# Reworking a Helical Binder for a Trm112p-like Protein

The target is a Trm112p-like protein from Tubulinosematidae.

Target sequence: MKPFLLQILRCNNCKKHSSLKLFPKKINKTEYEIDKLKLMPSKELIEELNETFQKFEGYVVPHSEIDSINEESLSLIKLLFCNEVEEGELKCRECDEVYFINEGIPSFIKNK

Starting binder sequence: GKSFKERLEELAELVNGLSPEAIALVRDFVDRALFYQGYMSKSEQRMTYEQARELVAQVIAEEAANQ

The predicted pose of the binder on its target:
């Protein structure tokens, strides 16, 4: 799962946009050919993802770049597209529902 | 077969005639997904489409329950 998907995905229980918090267990640092973002994350999301991926020695946006970040910033593109989450969880901030990520794919299907 | 864009737009049409809130909710999801469709893998597109289907089903069920 690539972190940019947090801007699209919704909690399947409460349907709220941007309600999912990412808790990785295993990541891979990957490469992706992208020149420009079409949707800018909030500064709050950038800071949250920095804290998350710093723990895994993943790509982060350096603190010195945050105030000058834009849709072409390589550090931001790497944060969102090159921190592949192979295993982990998504937890809704609003209703606390948990969704598991296995082999890079989150499951939103209701119980078996 | 149908493209990711065509599939998402078909889902958005299913909520036409429901409340403005239902339409806005589904349209917002679809528009966000279409902004990034070119950067998604096939697996990510499939997972995103499945979530869109579930959202539409839930919205339709809730509208029916409120009548």
């Amino acid at each position: 799962m690539k972190p940019f998907l947090l801007q699209i995905l919704r909690c399947n229980n409460c349907k709220k946009h941007s309600s999912l918090k990412l808790f990785p267990k295993k990541i891979n640092k990957t490469e992706y050919e992208i020149d420009k973002l079409k949707l800018m994350p909030s500064k709050e999301l950038i800071e949250e993802l920095n804290e998350t991926f710093q723990k895994f020695e993943g790509y982060v946006v350096p603190h010195s770049e945050i105030d000058s970040i834009n849709e072409e910033s390589l550090s931001l593109i790497k944060l969102l597209f090159c921190n592949e989450v192979e295993e982990g969880e998504l937890k809704c901030r609003e209703c606390d529902e948990v969704y598991f990520i296995n082999e890079g794919i989150p499951s939103f299907i209701k119980n078996k | 077969g149908k493209s990711f864009k065509e599939r998402l737009e078909e889902l958005a049409e299913l909520v036409n005639g429901l409340s403005p809130e239902a339409i806005a909710l589904v349209r917002d999801f679809v528009d966000r997904a279409l902004f990034y469709q070119g950067y998604m893998s096939k697996s990510e597109q499939r997972m995103t489409y499945e979530q869109a289907r579930e959202l539409v089903a839930q919205v339709i069920a809730e509208e029916a329950a409120n009548q």

The structures and effects described here are computed, not measured: they are what a structure prediction model leads one to expect, and real binding may differ.

1. Against the target, the E54->M design is predicted to perform far better than the working design, which here is the starting binder. Position 54 lies on the binder's third helix. E54 rests against the target's N12; M54 keeps that contact and also reaches F108 and I109. A plausible reason is that a flexible, uncharged side chain suits these nonpolar neighbors better than an acid does. Other contacts shift too: the binder's F29 gains the target's I8, while Y39 loses a hydrogen bond to the backbone of K36. E54->M is carried forward.

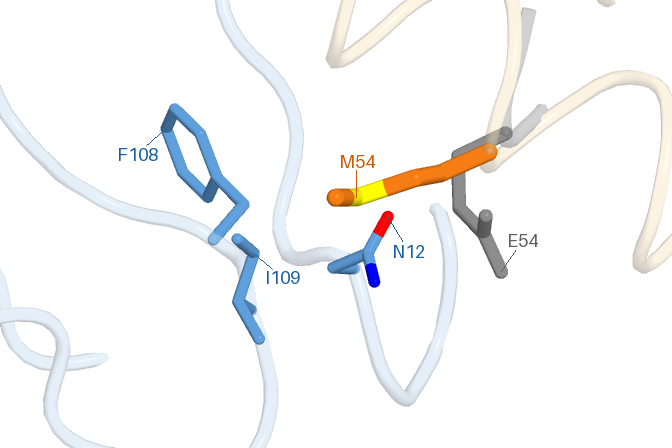
Close-up of E54->M, with the old side chain in gray, the new one in orange and the target's N12, F108 and I109 in blue. Here and below, any dashes link polar atoms that lie close in one sampled model; the text goes by what most predictions agree on, which may be fewer bonds.

2. The combination D28->N + Y36->F + M54->Y likely makes a far looser binder than the working design, according to the prediction. On the binder's second helix, D28 forms a salt bridge with the target's R10, whereas N28 has only a faint contact with H17. Y36 touches F4, I8, K38, L39 and F81 and hydrogen-bonds to the backbone of L39; F36 keeps F4, I8 and L39 but not the hydrogen bond. On the third helix, Y54 holds N12 but loses F108 and I109. The lost charge pairing may contribute, but the three edits arrive together and their shares cannot be separated. The working design stays as it was.

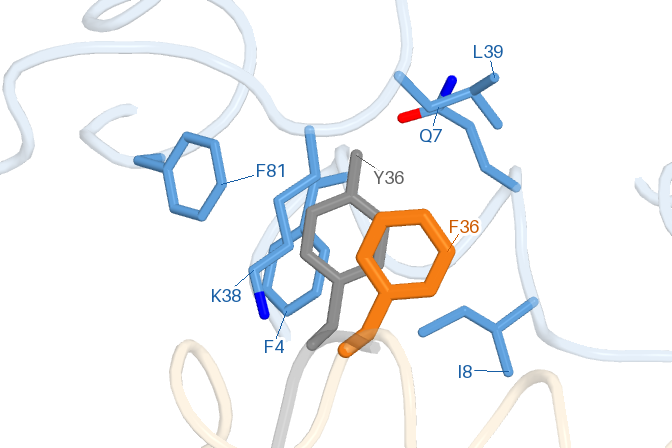
Close-up of Y36->F from the combined design, with the target's F4, Q7, I8, K38, L39 and F81.

3. Y36->F is now taken alone, and it is predicted to underperform the working design, by a plain margin. F36 still lies against the target's F4, I8 and L39 and adds Q7, but it gives up K38, F81 and the hydrogen bond to the backbone of L39. Phenylalanine is tyrosine without the hydroxyl group, so the missing polar contact is one possible cost. The contacts do not prove it, since the binder's Y39 regains its hydrogen bond to the backbone of K36. The edit is set aside.

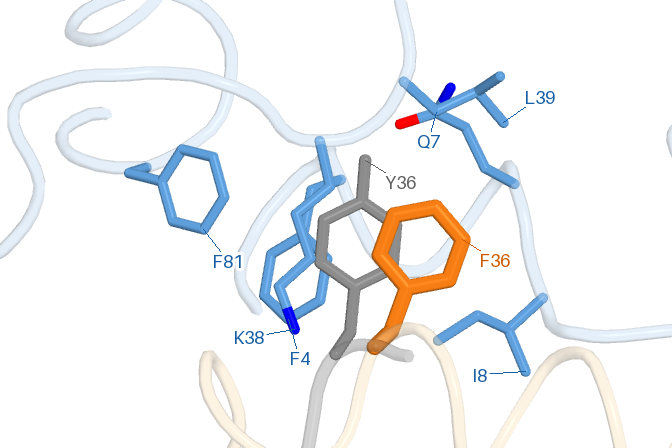
Close-up of the single edit Y36->F, with the target's F4, Q7, I8, K38, L39 and F81.

4. With R32->G, binding is predicted to deteriorate greatly relative to the working design. R32, on the second helix, lies along the target's I8 and H17 and hydrogen-bonds to H17 and to the backbone of Q7. G32 leaves only slight contact with I8 and H17, and the whole binder is placed differently on the target. Glycine has no side chain with which to replace these interactions, which probably explains much of the loss. The working design is unchanged.

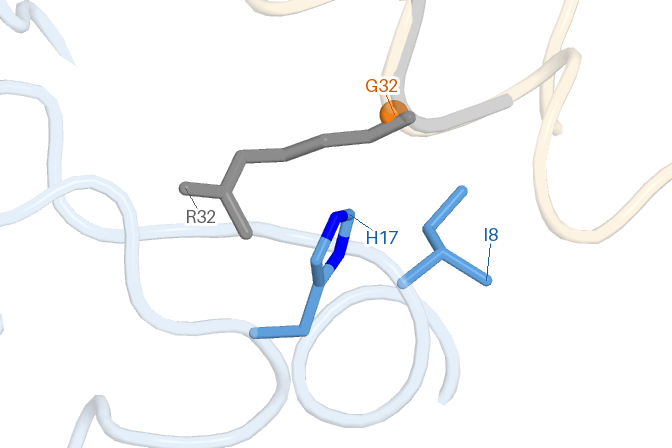
Close-up of R32->G, with the old binder laid onto the new pose and the target's I8 and H17 drawn.

5. Modelling of D28->Y suggests far poorer binding to the target than the working design achieves. The salt bridge between D28 and the target's R10 disappears, and Y28 lies against L9 instead. The binder also shifts, and its Y36 and V59 lose their contacts with K38 and K15. Tyrosine is bulky and carries no negative charge, so it likely cannot stand in for aspartate beside an arginine. The edit is dropped.

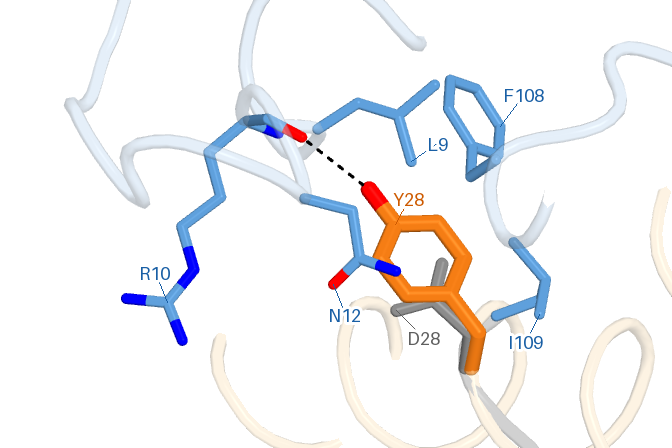
Close-up of D28->Y, with the old binder laid onto the new pose and the target's L9, R10, N12, F108 and I109 drawn.

6. Binding of the binder after Q51->N is predicted to be better than that of the working design. Position 51 is on the third helix. Q51 touches the target's L9, R10 and F108 and hydrogen-bonds to the backbone of R10. N51 keeps that hydrogen bond and the contacts with L9 and F108, and adds a hydrogen bond to N12. The shorter side chain retains the amide group, and the extra polar contact may account for the gain. Q51->N joins E54->M in the working design.

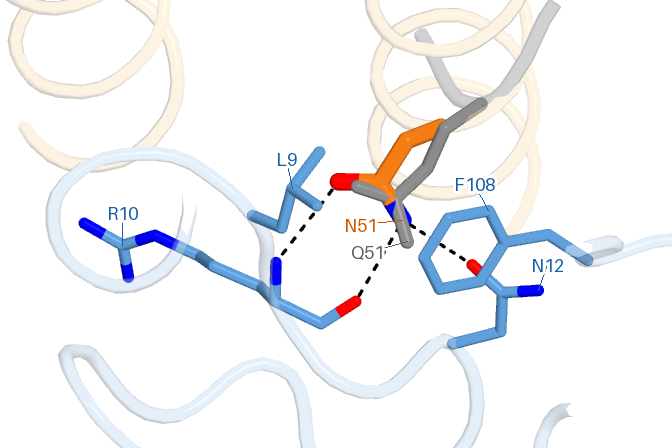
Close-up of Q51->N, with the target's L9, R10, N12 and F108.

7. Against the target, the D28->F design is predicted to perform far worse than the working design. F28 settles against the target's H17, and the salt bridge between D28 and R10 is gone. The binder's M40 gains contact with L5, evidently without making up the difference. The likely reason is again charge: phenylalanine offers a large nonpolar ring where aspartate pairs with a positive residue. The working design keeps D28.

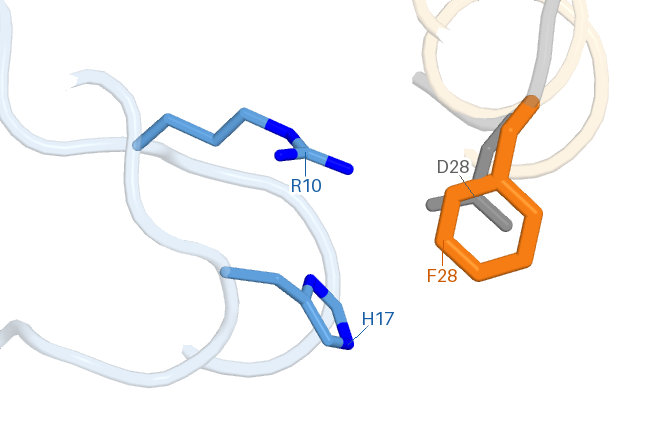
Close-up of D28->F, with the target's R10 and H17.

8. E44->A likely makes the binder far looser than the working design, again as a prediction. E44, near the start of the third helix, forms a salt bridge with the target's K2 and touches L5, although it also sits near the negatively charged E84. A44 has no lasting contact with the target. Removing the acid relieves the unfavorable proximity to E84, but losing the pairing with K2 probably costs more. The edit is not kept.

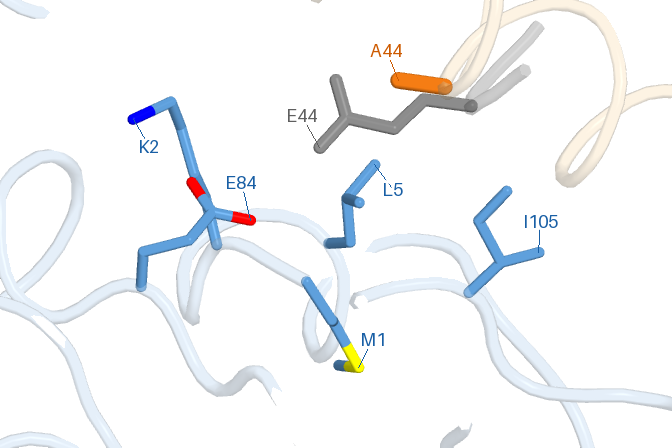
Close-up of E44->A, with the target's M1, K2, L5, E84 and I105.

9. E44->G is tried at the same position, and it is predicted to fall far short of the working design. The salt bridge from E44 to the target's K2 and the contact with L5 cannot be made by glycine, which lacks a side chain. The model does not place this variant reliably, so its new contacts cannot be read with any trust. Loss of the acidic group is a reasonable explanation, but a tentative one. E44 remains.

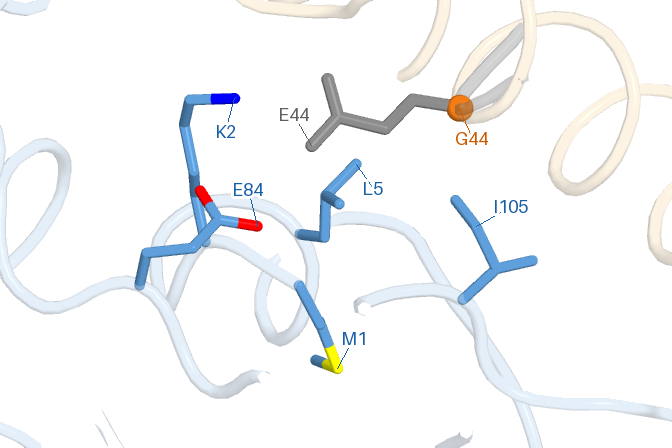
Close-up of E44->G, with the variant laid onto the earlier design's pose and the target's M1, K2, L5, E84 and I105 drawn.

10. With F35->L + Q58->K + E62->D, binding is predicted to improve on the working design. On the second helix, L35 keeps the contact F35 made with the target's L39 but gives up K38. On the third, Q58 touches K15 and hydrogen-bonds to the backbone of N13; K58 loses that hydrogen bond but lies along N12, N13 and K15. D62 preserves the salt bridge that E62 made with K15, as expected when one acid replaces another. The broader contact at position 58 may help, but no single edit can be credited. All three are carried forward.

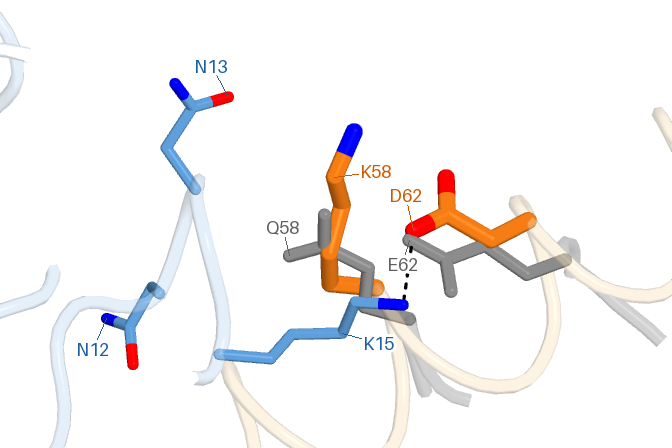
Close-up of Q58->K and E62->D, with the target's N12, N13 and K15.

11. Modelling of Y36->M suggests binding to the target about equal to that of the working design. Y36 now hydrogen-bonds to the backbone of both K38 and L39 and touches F4, I8, K38, L39 and F81. M36 keeps only F4, I8 and L39. Methionine is nonpolar and flexible, which may let it fit this largely nonpolar patch. Since it also lacks the hydrogen bonds, their loss alone is not a sufficient explanation for the weaker prediction with F36. The working design retains Y36.

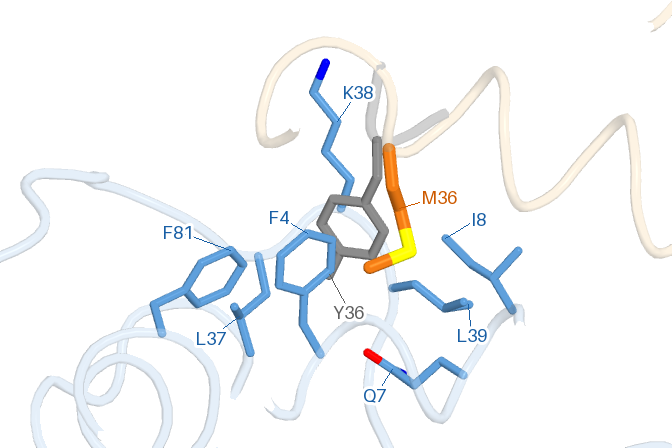
Close-up of Y36->M, with the target's F4, Q7, I8, L37, K38, L39 and F81.

12. Binding of the binder after L25->I is predicted to be about on par with that of the working design. L25, on the second helix, rests against the target's R10; I25 makes only light contact with R10 and K15. The two side chains are similar in size and both nonpolar, so a small effect is unsurprising. The edit is not adopted.

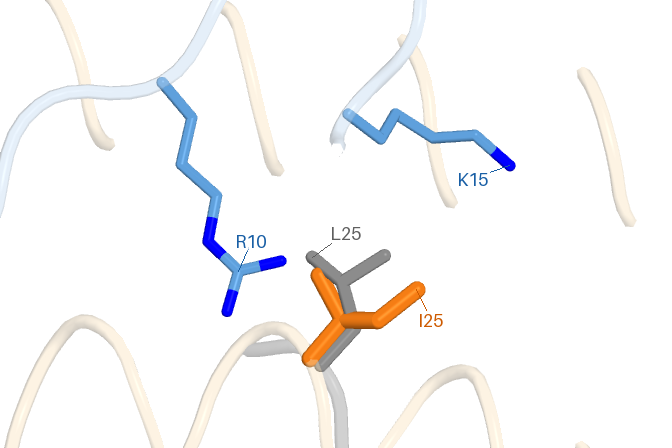
Close-up of L25->I, with the target's R10 and K15.

13. Against the target, the M47->L design is predicted to perform about as well as the working design. M47, on the third helix, sits among the target's L5, L9, I105, P106 and F108. L47 keeps all of these except F108. Leucine is another nonpolar side chain of moderate size, which probably explains why so little changes. M47 stays in place.

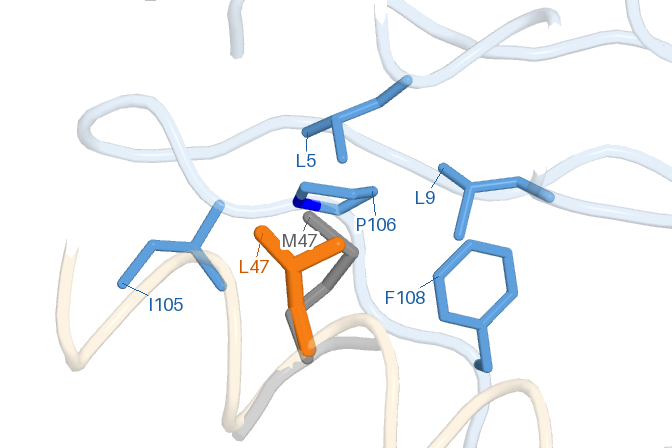
Close-up of M47->L, with the target's L5, L9, I105, P106 and F108.

14. Y36->R likely makes the binder far looser than the working design, as predicted. The contacts of Y36 with F4, I8, K38, L39 and F81 vanish, as do its hydrogen bonds to the backbone of K38 and L39. R36 instead hydrogen-bonds to the backbone of Q7, and the binder takes up a different placement on the target. A positive charge probably suits this mainly nonpolar patch poorly, with the target's own K38 close by. The edit is rejected.

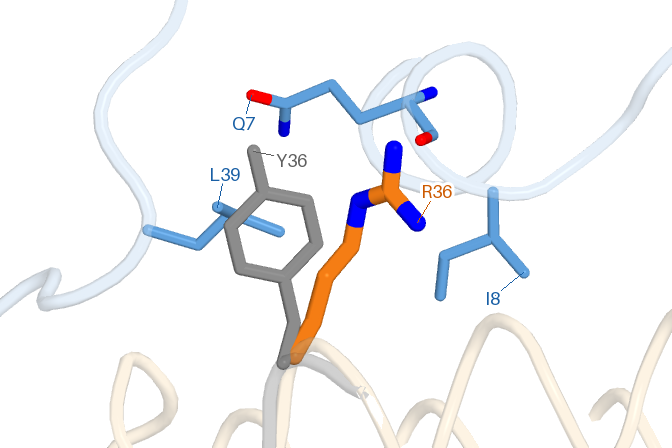
Close-up of Y36->R, with the old binder laid onto the new pose and the target's Q7, I8 and L39 drawn.

15. T48->I comes next, and it is predicted roughly to match the working design. T48, on the third helix, only grazes the target's L5, I8 and L9, while I48 rests firmly against all three. Elsewhere, the binder's E44 loses its salt bridge with K2 and M54 loses F108. The added nonpolar contact may be offset by these losses. The working design is unchanged.

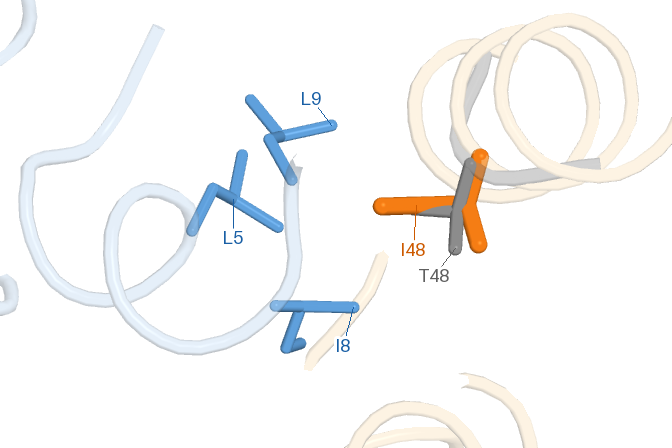
Close-up of T48->I, with the target's L5, I8 and L9.

16. With M54->E, binding is predicted to persist almost unchanged relative to the working design. This restores the starting residue, now with the edits at 35, 51, 58 and 62 around it. M54 touches the target's N12 and F108; E54 keeps only N12. The advantage of methionine predicted in the starting binder is therefore not seen here. It may depend on the surrounding residues, but the contacts do not show how. M54 is retained.

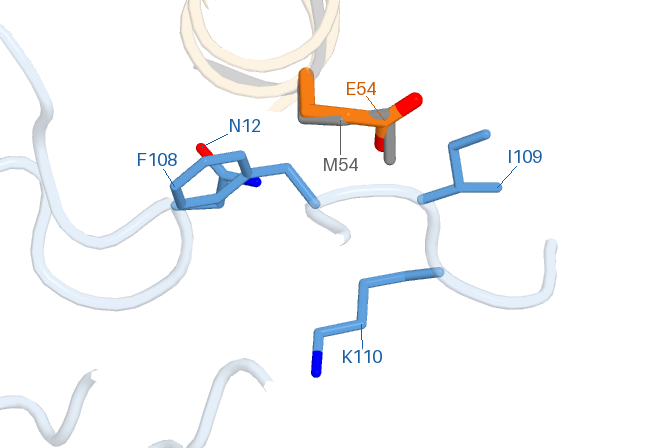
Close-up of M54->E, with the target's N12, F108, I109 and K110.

17. Modelling of N51->M suggests far poorer binding to the target than the working design achieves. N51 hydrogen-bonds to N12 and to the backbone of R10 and touches L9 and F108. M51 holds no stable contact with the target, and the binder's M54 and K58 both lose N12. Methionine cannot replace the amide's hydrogen bonds, which likely explains part of the loss. N51 is kept.

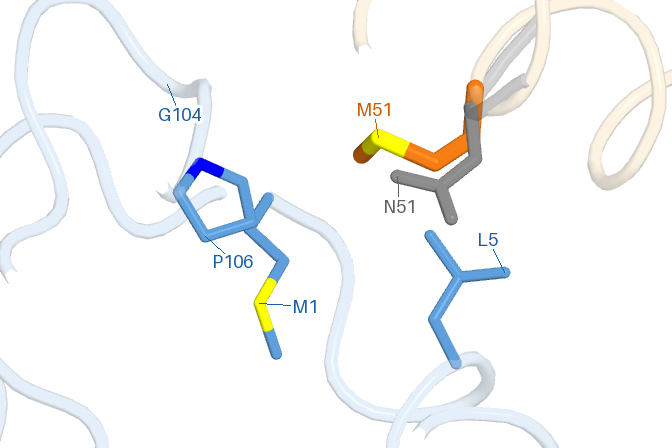
Close-up of N51->M, with the old binder laid onto the new pose and the target's M1, L5, G104 and P106 drawn.

18. Binding of the binder after L18->D + M47->F + K58->Q is predicted to be far worse than that of the working design. Position 18, in a loop, has no lasting contact with the target before or after. F47 keeps L9, P106 and F108 and gains L90 and S107, but loses L5 and I105. Q58 keeps K15 but loses N12 and N13. The larger, rigid ring at 47 or the reduced contact at 58 could matter, but the combination does not show which edit is responsible. None is adopted.

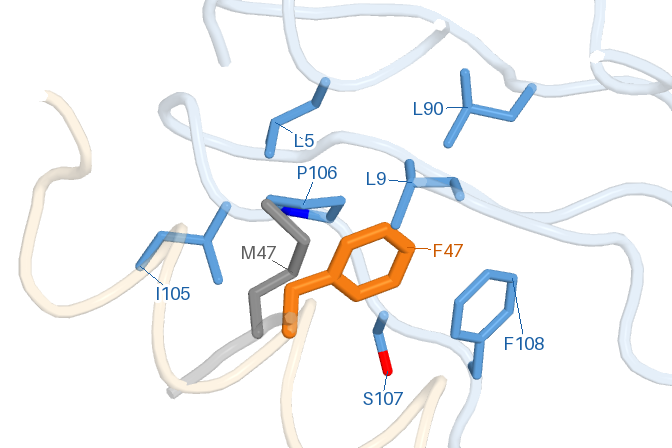
Close-up of M47->F, with the target's L5, L9, L90, I105, P106, S107 and F108.

The best design overall is therefore the one reached in paragraph 10, which carries E54->M, Q51->N, F35->L, Q58->K and E62->D. It is predicted to bind far better than the starting binder.

Final binder sequence: GKSFKERLEELAELVNGLSPEAIALVRDFVDRALLYQGYMSKSEQRMTYENARMLVAKVIADEAANQ

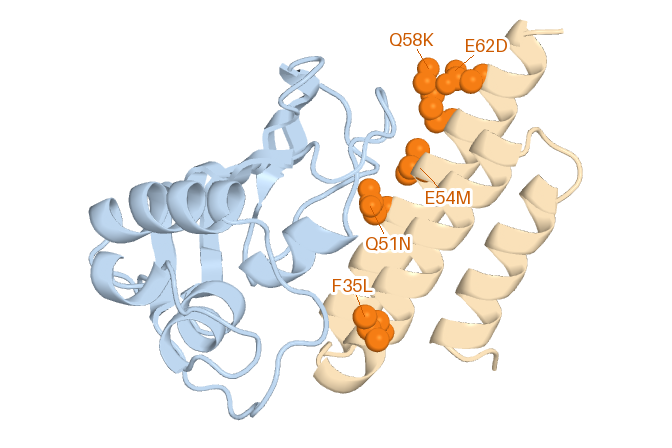
The whole final complex, with the target in pale blue, the binder in pale orange and the side chains that differ from the start as orange spheres.

What this target wants, so far as the predictions favor, is acids opposite its lysines and arginine, nonpolar side chains in its greasy patches, and a compact amide between them. Binder position 28 should stay acidic to pair with the target's R10: tyrosine and phenylalanine are both predicted to cost a great deal there, and asparagine appears only in a losing combination. Position 44 should likewise stay acidic, facing K2, despite the nearby E84. At position 62 either acid keeps the salt bridge with K15, though no uncharged residue is tested. R32 also appears important, since glycine there sacrifices its contacts with Q7, I8 and H17.

Position 36 favors tyrosine or methionine against F4, I8 and L39; phenylalanine is predicted to be weaker and arginine much weaker. Position 47 accepts methionine or leucine, while phenylalanine remains unresolved because it is tried only in company. Position 51 favors asparagine, which can hydrogen-bond to N12 and the backbone of R10, over glutamine and especially over methionine.

Other positions are more forgiving or less certain. Isoleucine at 25 or 48 changes little. Methionine at 54 helps the starting binder greatly but has no clear advantage over glutamate in the later design. Leucine at 35 and lysine at 58 belong to a successful combination, so their separate value is unknown. The changes to avoid are those that remove the acids at 28 and 44, strip the side chain from 32, put a positive charge at 36, or replace the amide at 51 with a purely nonpolar chain.